Designing a minibinder against a bacterial plasmid stabilization protein

The surface this binder covers is formed mainly by two target helices and the edge of a neighbouring sheet, and it mixes hydrophobic and acidic side chains. The binder is a helical protein of 92 residues. All structures here are computed, so read every effect on binding as a prediction rather than a measurement.

Target sequence: MPADKYQVRFLSIAEEDFTEIISFIAADNPTAAFAMANKIEKNLELLSENPNLGRIPREEEIRILGYRYLIVQNYLIFYTMEEKTIFVHRILHGARNYKTLL

Starting binder sequence: LLDPDLYVSDPEVRRAWRELLEAIEELAAEGAREDVTQAAIDRVRAALARKNEASRGHPSPPLSMVRELAELLIEVGRIARAQERRERRARQ

This is the structural model for those sequences.
């Protein structure tokens, strides 16, 4: 029983982000879509074991809110931590202006 | 398997999930009969929108359930794109 792991929970908008990203990739390449889903899950498992793995944003307004992010290929996974829970807020393409979406 | 009754506590969110899964099941049944209608595709899209709206402000279900929904939506997308191609060819 992994008593020292953080729980990982999606906010509902991050759930939408996840399903939209996977569907977008699958339109051209279903195999790549499954691979991306696996990669995201693997990175979230690593995060559950080491919650400070994510990078700290440079933008002060995002940083003071407690955001960190992981990079998985072209996507950023934005999360916060509270007690023993990691809250995934958004999963966004790295080219987007994510400050307006947090 | 996806079971909203096991993992979704809010009754409104649970109902929205059930309606989505039922719409997906109906579309899959049309796909198996090779008789896909735009109405069934539209019902899935509308049910997904209602599930997303109802879910806002509530905890998401377990990641495994979210992952399974993503896989179902891959198949819905494949069916929808195939139907769009058939309709385009019929107009030419």
């Amino acid at each position: 029983m992994p008593a020292d792991k953080y729980q990982v929970r999606f906010l509902s908008i991050a759930e939408e982000d996840f399903t939209e990203i996977i569907s977008f990739i699958a339109a051209d390449n279903p195999t790549a879509a499954f691979a991306m889903a696996n990669k995201i899950e693997k990175n979230l498992e690593l995060l559950s074991e080491n919650p400070n793995l994510g990078r700290i944003p440079r933008e002060e307004e995002i940083r003071i809110l407690g955001y960190r992010y992981l990079i998985v290929q072209n996507y950023l996974i934005f999360y916060t931590m509270e007690e023993k829970t990691i809250f995934v807020h958004r999963i966004l393409h790295g080219a987007r202006n994510y400050k307006t979406l947090l | 398997l996806l079971d909203p009754d096991l993992y979704v506590s809010d009754p409104e969110v649970r109902r929205a999930w059930r309606e989505l899964l039922e719409a997906i099941e109906e579309l899959a049944a049309e796909g198996a009969r090779e008789d896909v209608t735009q109405a069934a595709i539209d019902r899935v899209r509308a049910a997904l929108a209602r599930k997303n709206e109802a879910s806002r402000g509530h905890p998401s279900p377990p990641l495994s359930m979210v992952r399974e929904l993503a896989e179902l939506l891959i198949e819905v997308g494949r069916i929808a794109r195939a139907q769009e191609r058939r309709e385009r060819r019929a107009r030419q």

Mutations are always in the binder. Each design builds on the best design so far, initially the starting sequence, and is compared with it.

Q: The binder's loop residue Ser60 rests on target Phe10 and hydrogen-bonds to Glu15. Is S60P predicted to be good or bad for binding?

A: Bad, so serine stays. Proline contacts target Arg9, Phe10 and Leu11, with a backbone hydrogen bond to Arg9, but loses the bond to Glu15, which may matter in this setting.

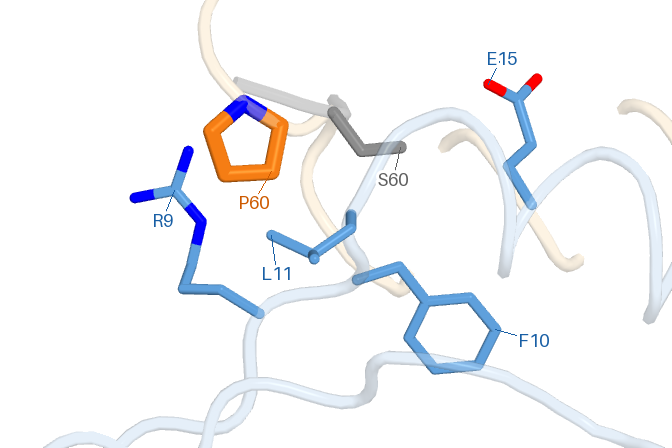
S60P beside target Arg9, Phe10, Leu11 and Glu15, with the old side chain gray, the new one orange and target residues blue. The close-ups each come from a single predicted structure, whose polar contacts are dashed; the discussion ignores those that don't recur across predictions.

Q: Glu71, in the binder's third helix, lies against target Phe34. Which is predicted to bind more tightly, the E71D variant or the best design so far?

A: The variant, which is carried forward. The shorter aspartate only grazes Phe34, perhaps sparing a charge an awkward aromatic neighbour. Binder Leu63 and Arg78 also gain contact with target Leu44 and Pro30, respectively.

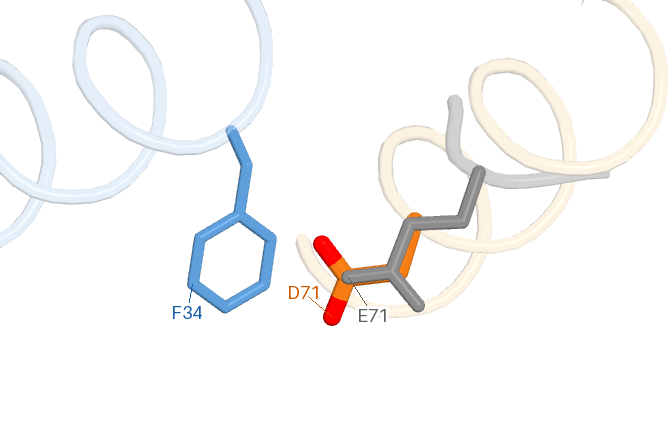
E71D beside target Phe34.

Q: Binder Ser60 now also makes a backbone hydrogen bond to target Arg9. On this background, would S60P be expected to bind better or worse?

A: About the same, and serine stays. Proline again gives up the Glu15 bond, but reaches target Phe87, while binder residues 61 and 63 pair backbones with target Phe10 and Val8. These gains may offset the loss.

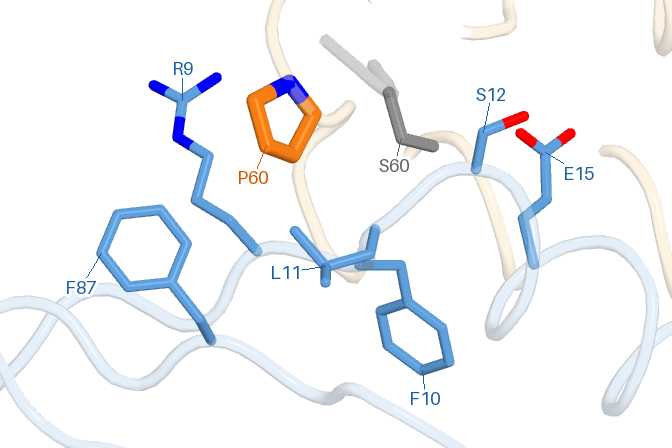
S60P with target Arg9, Phe10, Glu15 and Phe87.

Q: In the binder, second-helix Asn52 touches target Glu16, loop Pro61 brushes Glu15, and Pro62 has no lasting contact. Do N52I, P61F and P62F together hurt predicted binding?

A: Yes, severely, and they are dropped. The model cannot place the binder reliably. Replacing both prolines may loosen the loop, but no single mutation can be blamed.

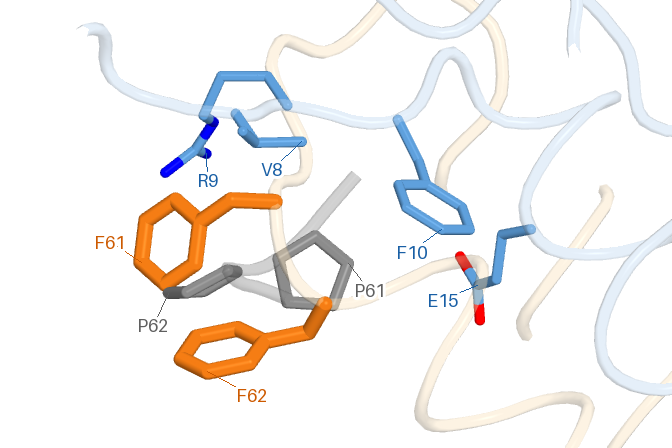
P61F and P62F, overlaid on the earlier design's pose, near target Val8, Arg9, Phe10 and Glu15.

Q: On the binder's third helix, Arg67 touches target Ala37, hydrogen-bonds to Asn38 and forms a salt bridge with Glu41. Asp71 grazes target Phe34, and Arg81 meets Asp28 and Pro30. Is combining R67K, D71S and R81L a predicted downgrade?

A: No, essentially a lateral move, and it is not kept. Lysine touches Glu41 without the salt bridge, serine has no stable partner, and leucine retains Pro30. The lost polar bonds seem dispensable in this combination.

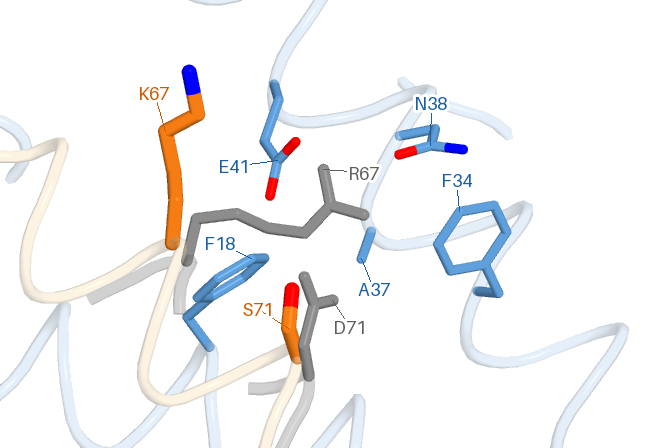
R67K and D71S near target Phe34, Ala37, Asn38 and Glu41.

Q: Binder Arg67 still bonds to target Asn38 and Glu41. Is R67E a predicted upgrade or downgrade?

A: A downgrade, so arginine stays. Both the new glutamate and binder Asp71 sit close to Glu41. Since the design with lysine held up, repulsion is a likelier cause than the missing salt bridge.

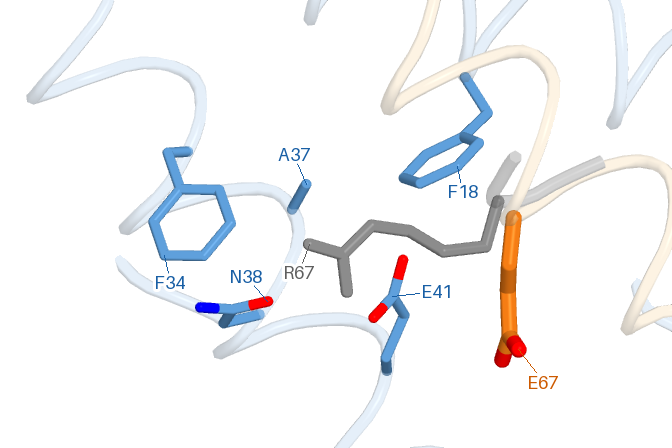
R67E near target Ala37, Asn38 and Glu41.

Q: Val66, in the binder's third helix, nestles against target Glu15 and Phe18. Is V66K predicted to be good or bad for binding?

A: Very bad, and it is discarded. No dependable binding arrangement emerges. Despite the nearby acid, this spot probably needs hydrophobic packing and cannot bury a charge.

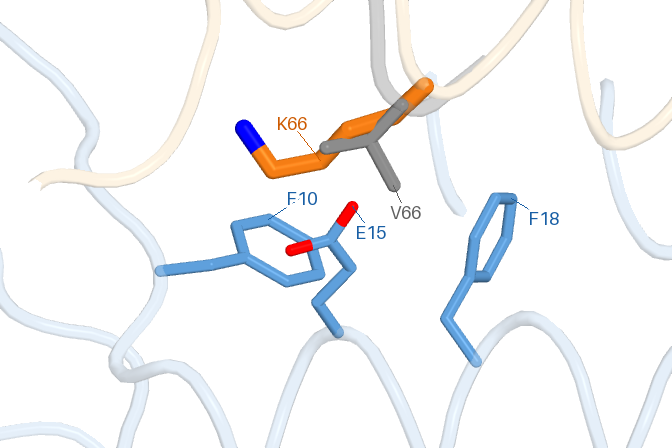
V66K near target Phe10, Glu15 and Phe18.

Q: Along the same helix, binder Leu69 leans on target Thr19. Which is predicted to bind more tightly, L69R or the best design so far?

A: The best design so far, by a wide margin. Arginine forms a salt bridge with target Glu15 but leaves Thr19. An exposed ion pair apparently cannot replace that packing.

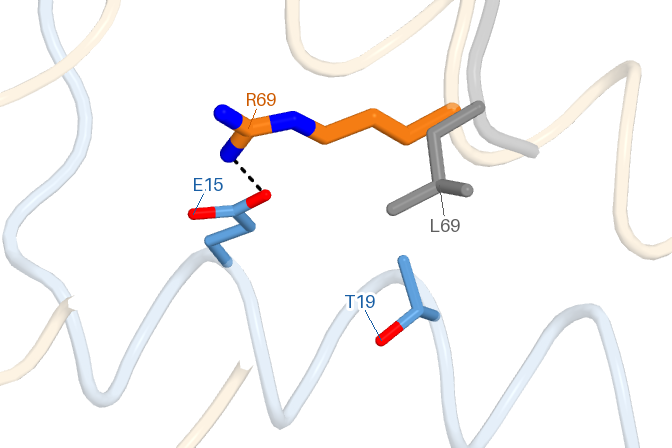
L69R with target Glu15 and Thr19.

Q: The binder's loop residue Pro61 makes only glancing contact with target Glu15. Would P61E be expected to bind better or worse?

A: About the same, so proline stays. Unlike proline, glutamate has a backbone NH, and it pairs with the backbone of target Phe10. Its charge near Glu15, and binder Ser60 losing its bond to that residue, may cancel the benefit.

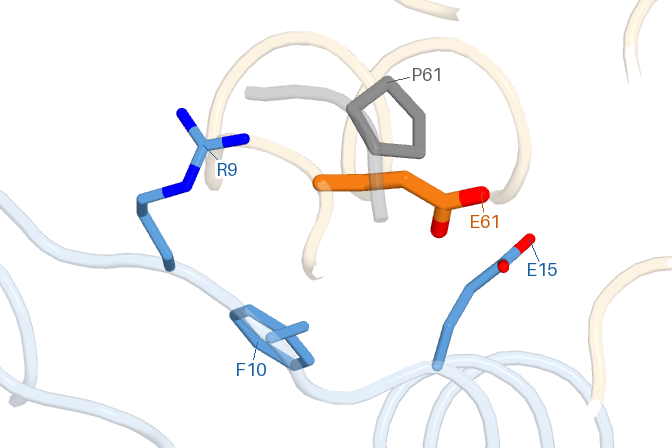
P61E with target Arg9, Phe10 and Glu15.

Q: Lys51, in the binder's second helix, forms a salt bridge with target Glu15. Does K51F hurt predicted binding?

A: Yes, greatly, so lysine stays. Phenylalanine hardly reaches Glu15, and binder Ser60 also loses its bond there, probably leaving the acid poorly compensated.

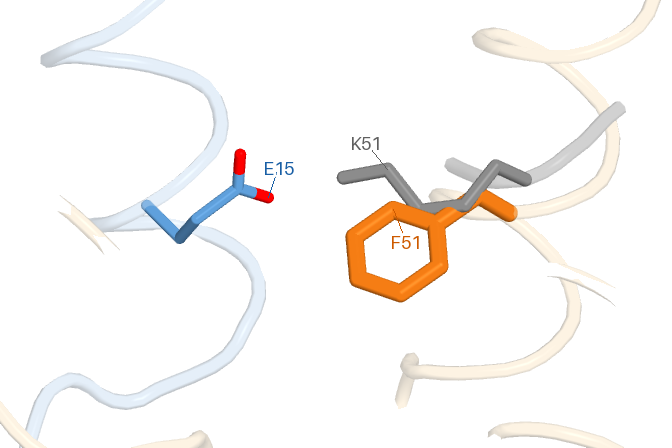
K51F beside target Glu15.

Q: Trp17, in the binder's first helix, just skims target Glu15. Should W17F be considered a predicted downgrade?

A: No, it is about level, and is not adopted. Phenylalanine is equally peripheral. The binder's loop trades its Glu15 bond for bonds to the target backbone, with no evident net effect.

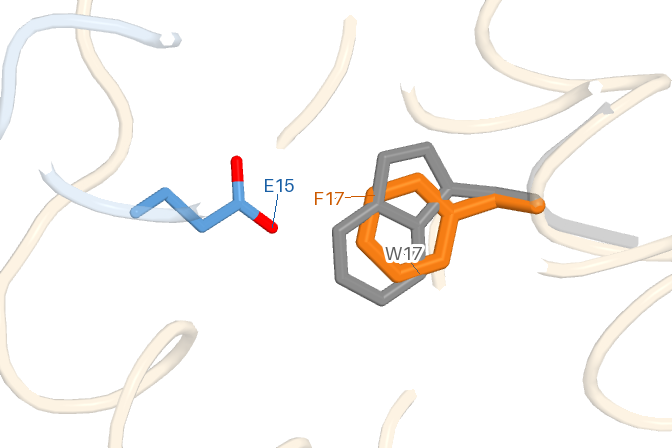
W17F beside target Glu15.

Q: Leu63, early in the binder's third helix, sits against target Phe10 and Leu44. Is L63W a predicted upgrade or downgrade?

A: Neither, so leucine stays. Tryptophan keeps those partners, adds target Phe18 and hydrogen-bonds to Glu41, while binder Arg67 loses some contact with Asn38. There seems to be room for bulk, but no reward.

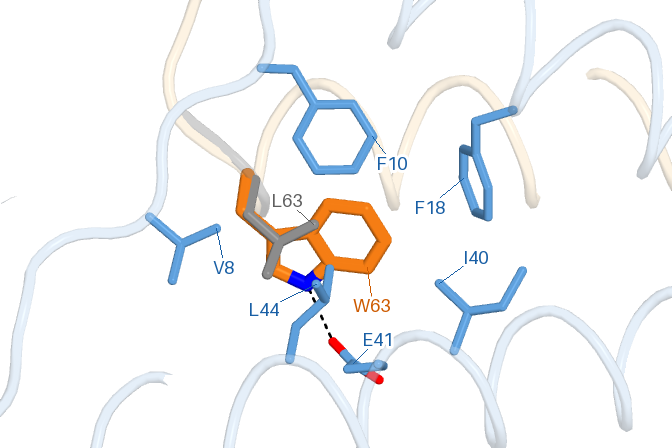
L63W among target Phe10, Phe18, Glu41 and Leu44.

Q: Gly77, farther along the binder's third helix, has no consistent target contact. Is G77E predicted to be good or bad for binding?

A: Good, and it is carried forward. Glutamate reaches target Ser23 and Ala26. No salt bridge appears, so the gain probably reflects added packing and a helix made steadier by replacing glycine.

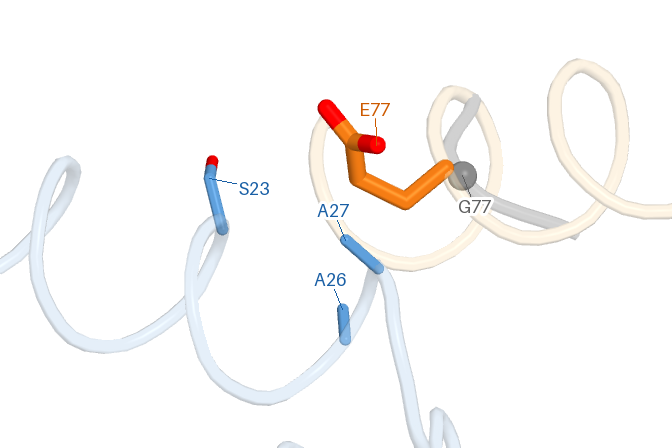
G77E near target Ser23, Ala26 and Ala27.

Q: In the binder, second-helix Ala46 has no regular target contact, Ser60 rests on target Phe10, and Pro61 brushes Arg9, Phe10 and Glu15. Which is predicted to bind more tightly, a variant with A46S, S60P and P61L or the best design so far?

A: The variant, and all its mutations are kept. Ser46 stays off the interface. Pro60 lies against target Arg9, Leu11 and Phe87, while binder Leu61 and Leu63 pair backbones with target Phe10 and Val8. The loop may fit the strand better, though individual contributions cannot be separated.

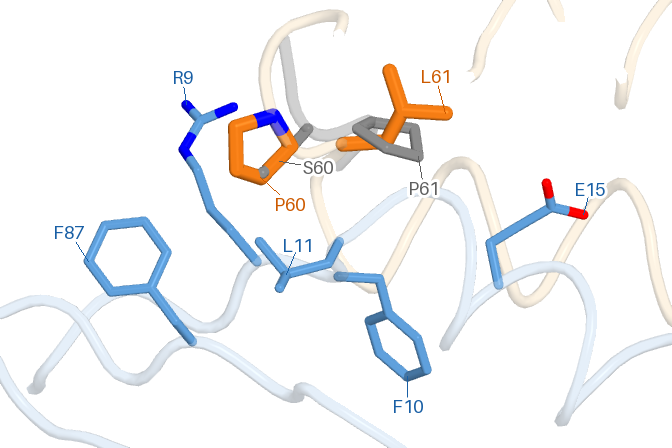
S60P and P61L with target Arg9, Phe10, Leu11 and Phe87.

Q: Binder Pro60 contacts target Arg9, Leu11 and Phe87, Arg67 bonds to Asn38 and Glu41, and third-helix Leu73 covers Thr19. Would P60I, R67Y and L73E together be expected to bind better or worse?

A: Far worse, and none is kept. No trustworthy complex is predicted. Loop shape, charge pairing and hydrophobic packing could all suffer, so the cause is unresolved.

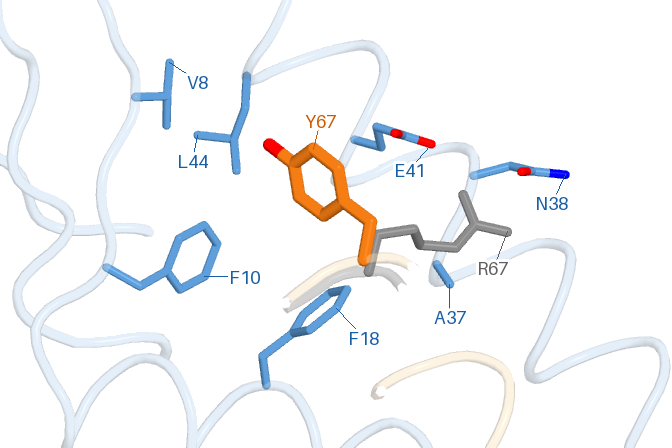
R67Y, overlaid on the earlier design's pose, near target Ala37, Asn38 and Glu41.

Q: Binder Pro60 remains against target Arg9, Leu11 and Phe87. Does P60Q alone hurt predicted binding?

A: Yes, so proline stays. Glutamine keeps Leu11 and Phe87 and swaps packing on Arg9 for a backbone hydrogen bond. Proline's rigidity may suit this version of the loop, although it brought no gain next to Pro61.

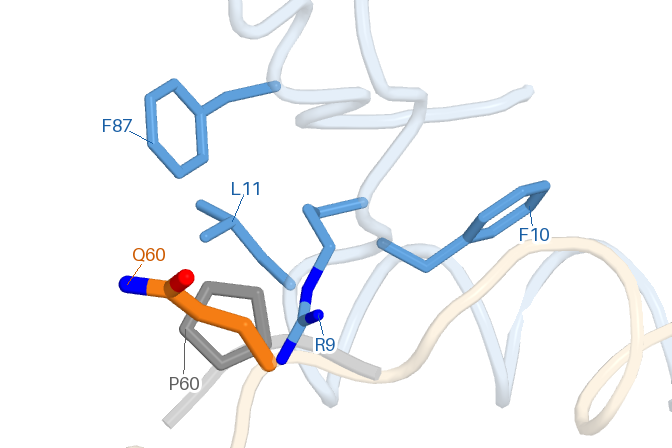
P60Q with target Arg9, Leu11 and Phe87.

Q: Binder Val66 now touches target Phe10, Glu15 and Phe18. Should V66L be considered a predicted downgrade?

A: No, it is a sideways move, and valine stays. Leucine meets the same residues, suggesting that hydrophobic character matters more here than exact size.

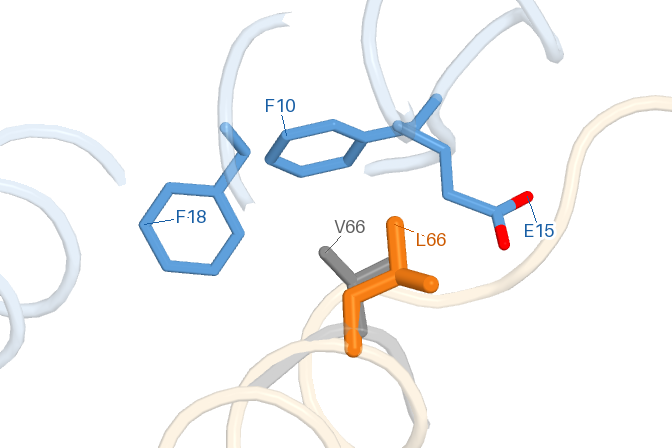
V66L with target Phe10, Glu15 and Phe18.

The best design overall carries A46S, S60P, P61L, E71D and G77E. It is predicted to bind far better than the start, with a confidently modelled interface.

Final binder sequence: LLDPDLYVSDPEVRRAWRELLEAIEELAAEGAREDVTQAAIDRVRSALARKNEASRGHPPLPLSMVRELADLLIEVERIARAQERRERRARQ

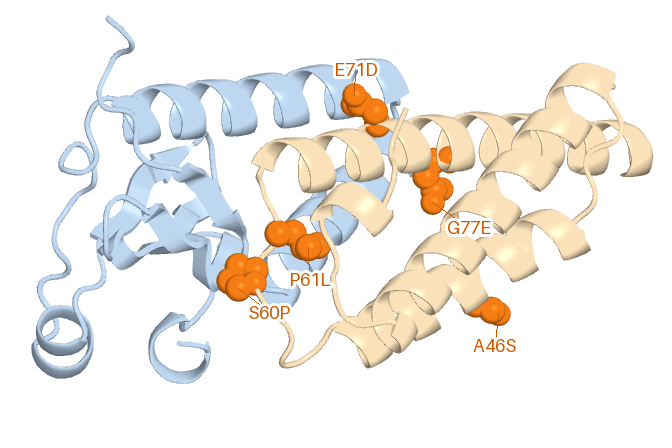
The final complex, with the target pale blue, the binder pale orange and side chains that differ from the start as orange spheres.

The predictions favor a hydrophobic face on the binder's third helix: Leu63 against target Phe10 and Leu44, valine or leucine at 66 against Phe18, and Leu69 on Thr19. Binder Ala70, Leu73 and Ile74 extend this face over target Thr19, Ile22 and Phe34, though none was tested alone. Farther along, the shorter aspartate is preferred to glutamate at binder position 71, and glutamate to glycine at 77.

Around that face, they favor positive partners for the target's acids: binder Lys51 for Glu15, Arg67 for Glu41, and the untested Arg56 for Glu16. At the target's strand, they favor a Pro60–Leu61 loop that allows backbone pairing. They argue against positive charges at binder positions 66 and 69, an acid at 67, and trading the Lys51 salt bridge for an aromatic ring.